A phenylalanine set in a loop, just after a proline, is the landmark of this binding site on a SnoaL-like domain-containing protein from Pseudomonadota. Our binder is an antibody Fv. Every structure and outcome here is a model prediction, and experiments might show something different.

Target: MNSSSKELYTEQIRTYLAALERGDVGAICALFTPDAQIFSPFLGWMKPAPFFAKVNAASGKSTITPIDICVSATGAPRATGYFIYDWGLKDGSAVRFECVDVFEFDENAIIERMIIVYDTYPIRSTVGDKYA

Starting Fv: VH: EVQLVQSGAEVKKPGSSVKVSCKASGGSFKFYRFSWVRQAPGQGLEWMGVILPLFDFTNYAQKFQGRVTITADESTSTAYMELSSLRSEDTAVYYCARAYFFSFYLDYWGQGTLVTVSS VL: NFMLTQPHSVSESPGKTVTISCTRSSGSITEFDVQWYQQRPGSAPTTVIYENSKRPSGVPDRFSGSIDSSSNSASLTISGLKTEDEADYYCQSADRYKGIVVFGGGTKLTVL

This is the structural model for those sequences.
């Protein structure tokens, strides 16, 4: 991975996080290849358009607090976005996620895979911890 | 207190459809997934599918794909399962069961709904 | 897709210990959590073990769960058997990547 690719991956992830915060499904989906796949811990593997349509339909006002963007140390076409997602729901309730999204890029630096990693602990606090 | 209360028993003719309800209480409905599991007389448990109401997302076991429709109504905290083109081998007790939306542990079960398919 | 295989039936005397196995057909048993449900005749299943070895509140500690990676199986162990433990027992796992739930075939426990 050359420095031009590192800069392009970083800009794609910044663009993604900004579009996610404003709920712009069209702008989000434009960042993905036609055959892209997204893994979500709660929805499994999905294509971008149906995935972000479902997220947007459930969403109200949200805030994204970017923390860092990291590129692959191995030179793989891979980078991560680390951020806090204050996800507002349409009913006025809110959930806070600490998220790491792993992005994999094609040869044109277009996202072909995204893997969502997040901490479920805040959700368990909201709904009660039945495991304790 | 967590409760899943299902609709009453039904007798159906072959070729018809049945829709079973599952009203949930004792938690935030939107943060759960609701599975439907059936049990034919003298048989084991058979998973049919799941809904995540927050996302209006469903996933069905391959065996039931095309015949089952699982829905939810957040305003009434009720999940539904509709099975169409009923056959005699669909005679079973139908359970709803709950998990956190990030989990597959079915922590609470409804009382079950007997559906009898006979001519 | 994987299957979970349980013995059809097991029996043991009151006060003794019984172990019910749950063997995964392909892939590792350690990949996904295993739950155990108890079902008495005419009743809905109730949980006795979740996340391989944890007990819900109210389940006595004579119920225990374990995982054995060498035999690719989970086990439910019931010590100090009581006649009230006579029931069907189901193991359950899931493929979280495919979003499907998998049940074992069930084991009828008889307490003689």

Binder residues carry H: or L: for the heavy or light chain, while target residues, such as that phenylalanine, F42, have no prefix. Numbering runs sequentially along each chain and follows no antibody scheme. Each candidate is made from, and compared with, the best design so far, called the parent sequence.

## Candidate 1: H:F31I and H:F57Y

H:F31 in CDR-H1 rests on L89, V95 and V127, and H:F57 in CDR-H2 on L43, M46 and K54. What this variant does to predicted binding is reduce it, so the parent sequence stays. The model cannot place the variant reliably, leaving no contacts to explain the loss.

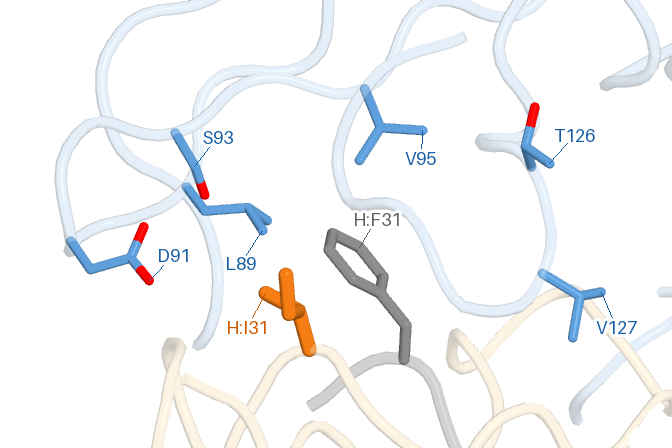
H:F31I, with the old side chain gray, the new one orange, and target residues including L89, V95 and V127 blue. Throughout, dashed lines are the polar contacts of just the one model drawn; a bond that most other predictions lack is treated as absent in the text.

## Candidate 2: H:F55R and H:Y100F

H:F55 in CDR-H2 sits among F42, L43, K54 and W87. H:Y100 in CDR-H3 touches V127, K130 and Y131 and hydrogen-bonds to the target backbone. The predicted direction for binding is downward, and no dependable pose emerges. Putting a charge in largely nonpolar surroundings is a plausible cause.

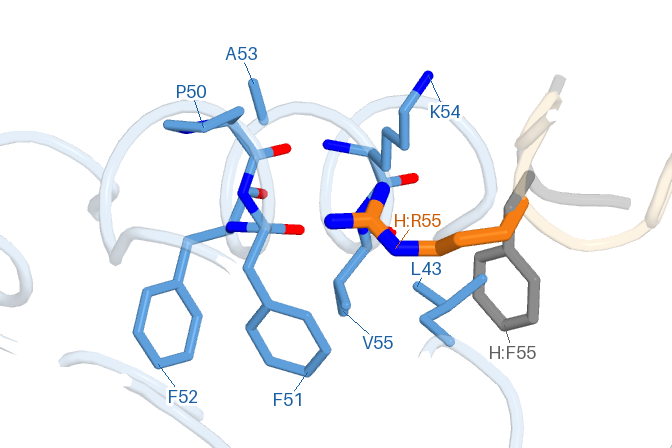
H:F55R laid onto the parent's pose, near L43, K54 and V55.

## Candidate 3: H:L54R and L:E51D

H:L54 contacts A58, W87 and L89, while L:E51 in CDR-L2 only grazes Y131. In silico, affinity declines relative to the parent sequence. The new geometry is uncertain, but arginine probably suits the leucine's hydrophobic patch poorly.

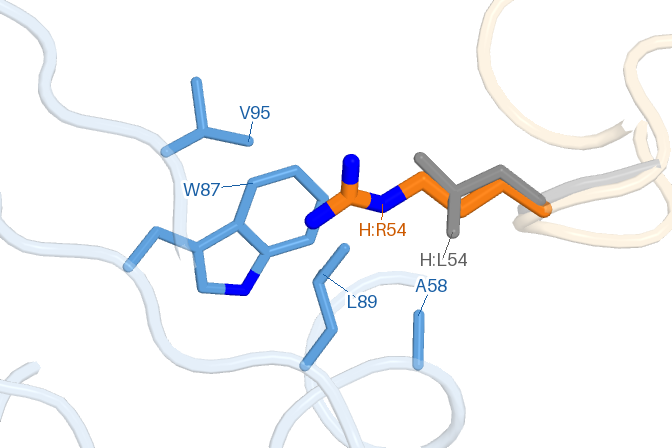
H:L54R laid onto the parent's pose, beside A58, W87, L89 and V95.

## Candidate 4: H:K30S and H:Y100N

H:K30 forms a salt bridge with D91, and H:Y100 lies against V127, K130 and Y131. From what the model says, the pair likely diminishes binding. Without a trustworthy structure we can only suspect the lost charge, the lost ring, or both. The starting Fv remains the parent sequence.

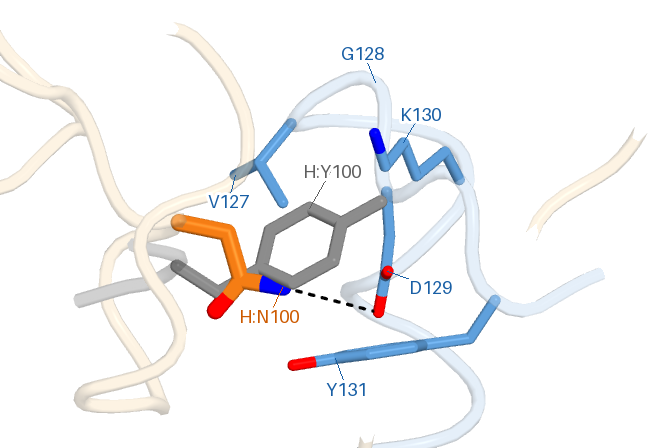
H:Y100N beside the target stretch from V127 to Y131.

## Candidate 5: H:F102D and L:G99V

H:F102 in CDR-H3 leans on T120, I123 and R124, whereas L:G99 in CDR-L3 has no steady partner. The effect on predicted binding is a large improvement, and this becomes the parent sequence.

H:D102 touches P41 and forms salt bridges with R124 and K130, while L:V99 just brushes L43 and G44. Nearby, H:R33 gains a hydrogen bond to the P41 backbone and H:F101 reaches Y118. Matching an acid to basic neighbors is the likeliest explanation, although the valine's share cannot be separated out.

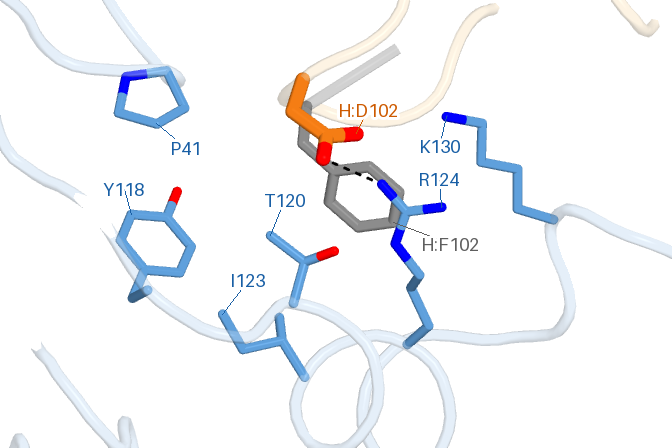
H:F102D among P41, T120, I123, R124 and K130.

## Candidate 6: H:D102V and L:V99T

These mutations replace the aspartate paired with R124 and K130 and the valine at the edge of L43 and G44. Predicted binding moves sharply downward, and the model settles on no clear pose. Valine cannot form salt bridges, so the result fits a preference for an acid at H:102, where phenylalanine also belongs to a weaker design.

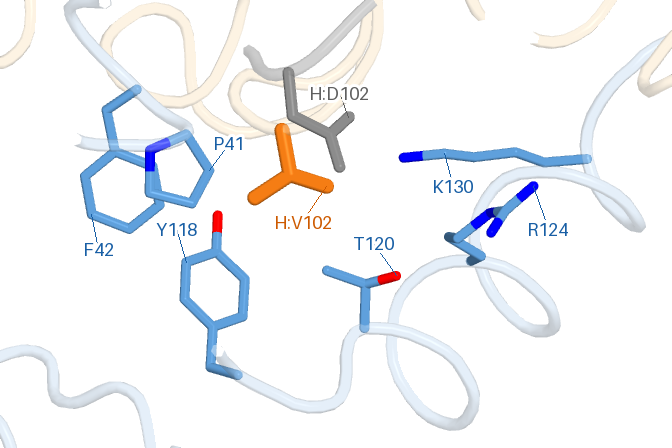
H:D102V near P41, F42, R124 and K130.

## Candidate 7: H:F31Y and H:Y100R

In the parent sequence both rings touch V127, and H:Y100 also contacts K130 and hydrogen-bonds to its backbone. Computed affinity declines.

H:Y31 touches I123 and V127. H:R100 forms a salt bridge with D129 but lies close to the positive R124, while H:L52 and H:L54 lose contact with F42. Repulsion or looser packing may outweigh the new bridge.

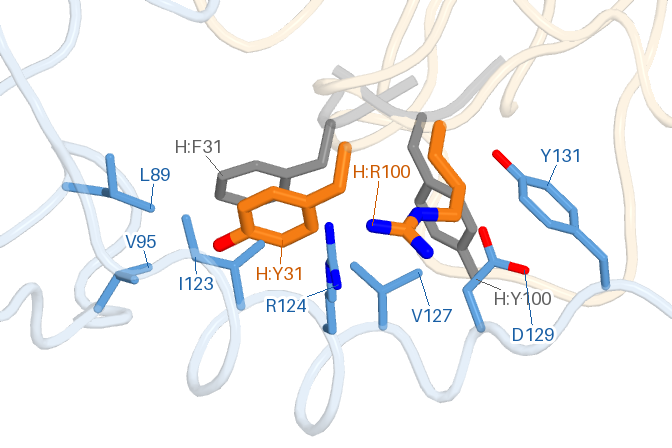
H:Y100R and H:F31Y with I123, R124, V127, D129 and Y131.

## Candidate 8: H:Y100V and L:Y97D

H:Y100 lies on V127 and K130. L:Y97 in CDR-L3 covers F39 and W45, with a backbone hydrogen bond to the latter. The model suggests that these mutations weaken binding, so neither is kept.

H:V100 retains only V127, and L:D97 touches and hydrogen-bonds to W45 but loses F39. The smaller side chains probably cover too little surface at one or both positions.

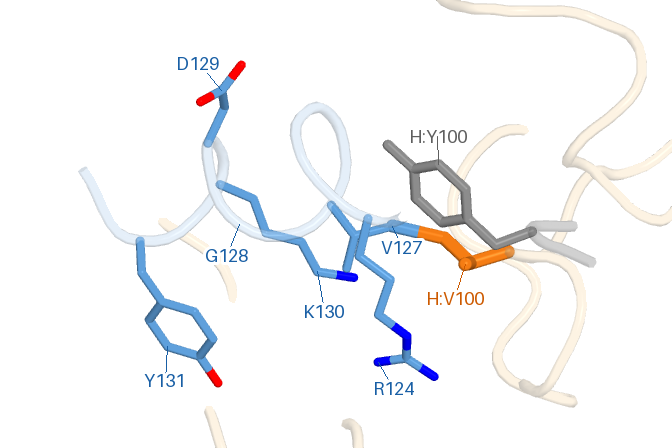
H:Y100V near V127, K130 and Y131.

## Candidate 9: H:L52V and H:F101L

Both original residues touch F42, and H:F101 also reaches Y118, T120 and I123. What the pair does to predicted binding is improve it, and both mutations enter the parent sequence.

H:V52 now meets L43, and H:L101 keeps only F42. H:D102 gains contact with F42 and a hydrogen bond to T120, and H:K30 reaches L89. Smaller hydrophobic side chains may let their neighbors settle closer, so always look beyond the mutated residue.

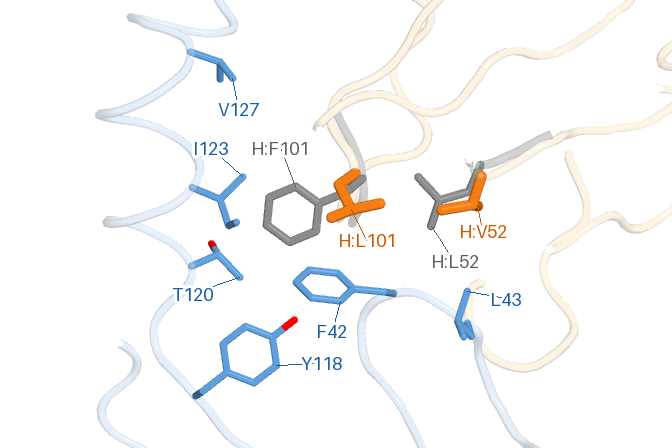
H:F101L and H:L52V with F42, L43, Y118, T120 and I123.

## Candidate 10: H:F31W and H:R33L

H:F31 is surrounded by L89, V95, I123, T126 and V127, and H:R33 hydrogen-bonds to the F42 backbone. The predicted direction is steeply downward, with no reliable structure to inspect. Tryptophan may be too bulky, and a leucine side chain cannot supply the hydrogen bond. Either could be responsible.

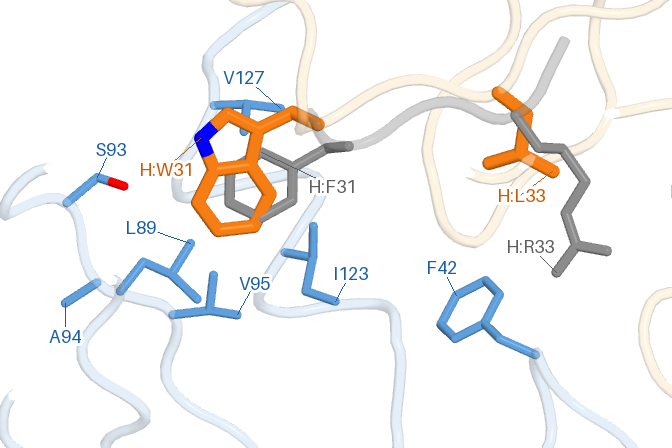
H:F31W and H:R33L with F42, L89, V95, I123 and V127.

## Candidate 11: H:F57Y and H:Y100E

H:F57 contacts L43, M46 and K54, while H:Y100 runs along V127 to Y131. In silico, affinity is on par with the parent sequence, which is retained.

The pose shifts. H:Y57 keeps L43 and K54, and H:E100 touches R124 and hydrogen-bonds to S125, as H:F31 and H:Y32 leave V127. Gains and losses seem to cancel.

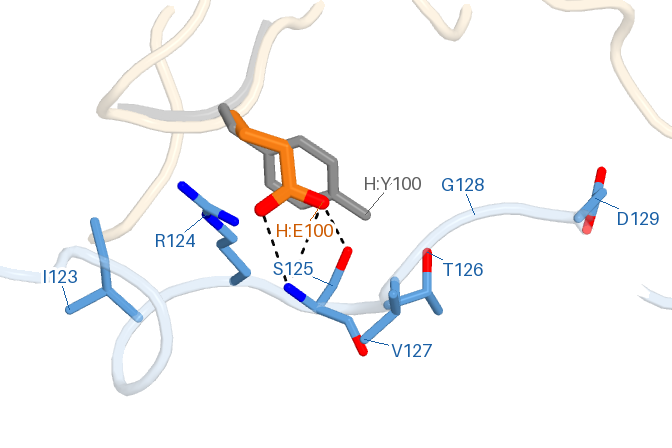
H:Y100E near R124, S125 and V127.

## Candidate 12: H:V52P and H:F57G

Both CDR-H2 residues press on L43, with H:F57 extending to M46 and K54. According to the model, the pair likely diminishes binding greatly.

H:P52 hardly reaches L43, and H:G57 only skims K54. L:V99 loses its packing against L43 too. Uncovering this hydrophobic strand is the probable cost, and proline and glycine may also disturb the binder's loop.

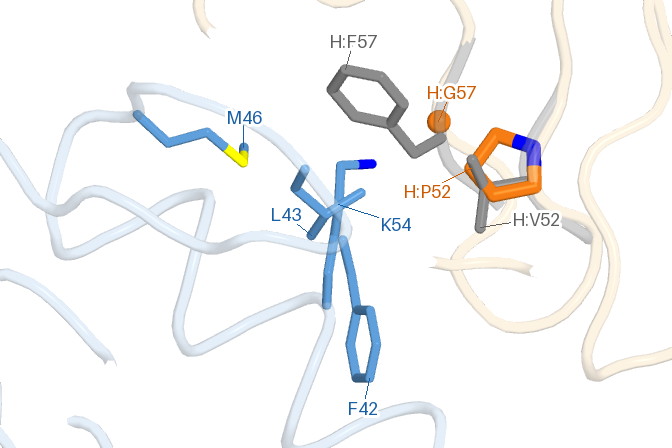
H:F57G and H:V52P with F42, L43, M46 and K54.

## Candidate 13: H:L54Q and H:F55D

H:L54 and H:F55 share A58 and W87, and the phenylalanine also touches F42, L43, K54 and V55. The effect on predicted binding is a large reduction, and the pose is unresolved. Read alongside candidates 2 and 3, this suggests a patch that disfavors polar side chains whatever their charge, presumably because burying them costs their hydration.

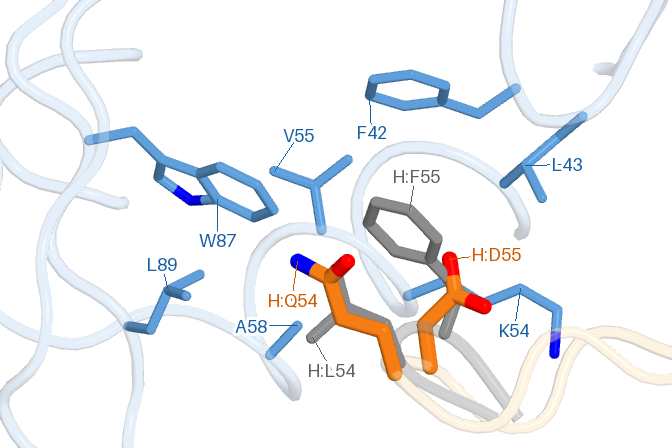
H:F55D and H:L54Q laid onto the parent's pose, among F42, L43, V55, A58 and W87.

## Candidate 14: H:R33I and H:S103M

H:R33 hydrogen-bonds to the F42 backbone, while H:S103 in CDR-H3 makes only glancing contact with Y131. Predicted binding heads far downward.

Both new side chains touch F42, and H:M103 adds L43. However, H:L101 and H:D102 lose F42, and the hydrogen bonds from H:R33 to F42 and from H:D102 to T120 disappear. The added hydrophobic groups appear to displace more useful interactions.

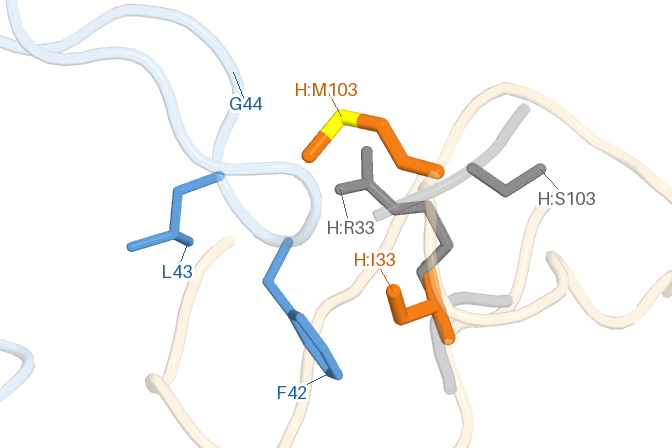
H:S103M and H:R33I beside F42, L43 and G44, with the parent laid onto the new pose.

## Candidate 15: H:Y100K and H:S103I

H:Y100 follows V127 to Y131, hydrogen-bonding to the G128 backbone, and H:S103 sits at the fringe of Y131. Computed affinity roughly matches that of the parent sequence, which stays.

H:K100 lies against R124, and H:I103 finds no lasting partner. New hydrogen bonds from H:K30 to S93 and from H:R33 to the P41 backbone may offset the lost tyrosine contacts. Since glutamate also appears in a neutral candidate, H:100 seems to demand no particular charge.

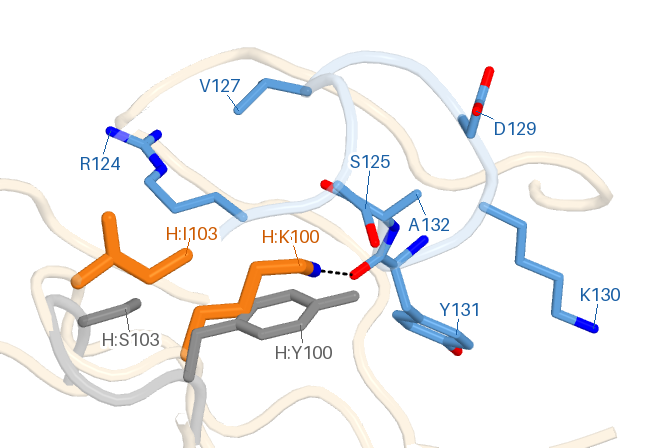
H:Y100K and H:S103I with R124, V127, K130 and Y131.

## Candidate 16: H:V52M and L:R96M

H:V52 touches L43, and L:R96 in CDR-L3 touches F39. From what the model says, this pair likely weakens binding.

The methionines keep those partners, and H:M52 adds F42. Meanwhile H:F55 loses K54, and H:F31 and H:Y32 lose V127. Extra bulk at H:52 may unsettle its neighbors, though the contacts give no clear answer.

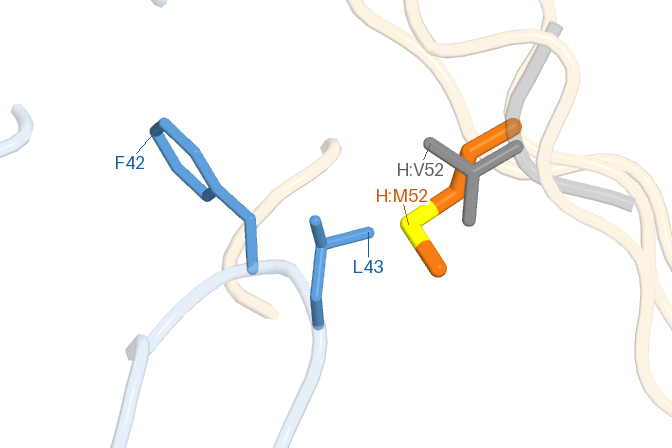
H:V52M beside F42 and L43.

## Candidate 17: H:Y100F and H:L101I

H:Y100 lies along V127 to Y131, and H:L101 rests on F42. What these mutations do to predicted binding is improve it, and both are carried forward.

H:F100 now lies against I123 and R124, while H:I101 keeps F42. H:D102 exchanges T120 for P41, and H:K30 gains a hydrogen bond to S93. The ring may fit its new location better without a hydroxyl, although isoleucine could contribute. This also points to H:F55R as the likelier liability in candidate 2.

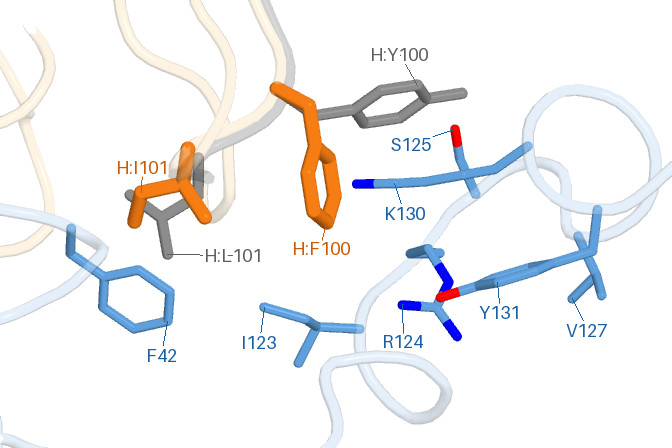
H:Y100F and H:L101I with F42, I123, R124 and V127.

## What the target wants

Candidate 17 is the best design overall, with predicted binding far better than the start. Its net mutations are H:L52V, H:Y100F, H:F101I, H:F102D and L:G99V.

Final Fv: VH: EVQLVQSGAEVKKPGSSVKVSCKASGGSFKFYRFSWVRQAPGQGLEWMGVIVPLFDFTNYAQKFQGRVTITADESTSTAYMELSSLRSEDTAVYYCARAFIDSFYLDYWGQGTLVTVSS VL: NFMLTQPHSVSESPGKTVTISCTRSSGSITEFDVQWYQQRPGSAPTTVIYENSKRPSGVPDRFSGSIDSSSNSASLTISGLKTEDEADYYCQSADRYKVIVVFGGGTKLTVL

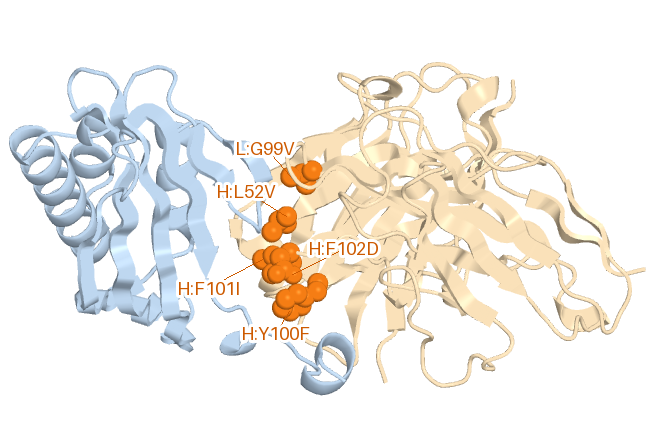
The final complex, with the target pale blue, the binder pale orange, and side chains that differ from the start as orange spheres.

Because the mutations come in pairs, preferences at single positions are inferences. The predictions favor a hydrophobic cover over F42, L43, M46 and W87: leucine at H:54, aromatic rings at H:55 and H:57, and compact branched side chains at H:52 and H:101. Around it, H:F31 meets V95 and I123, L:Y97 covers F39 and W45, and L:V99 touches L43.

Among polar residues, they favor H:R33 bonded to the F42 backbone, H:K30 paired with D91, and aspartate at H:102. That aspartate bridges to R124 and K130 when introduced, although the final model shows it only against P41 and F42. H:100 is more permissive, with phenylalanine in the best design.

The predictions argue against polar side chains at H:54 and H:55, against removing the rings at H:57 and L:97, and against replacing H:R33 or H:D102 with hydrophobic residues.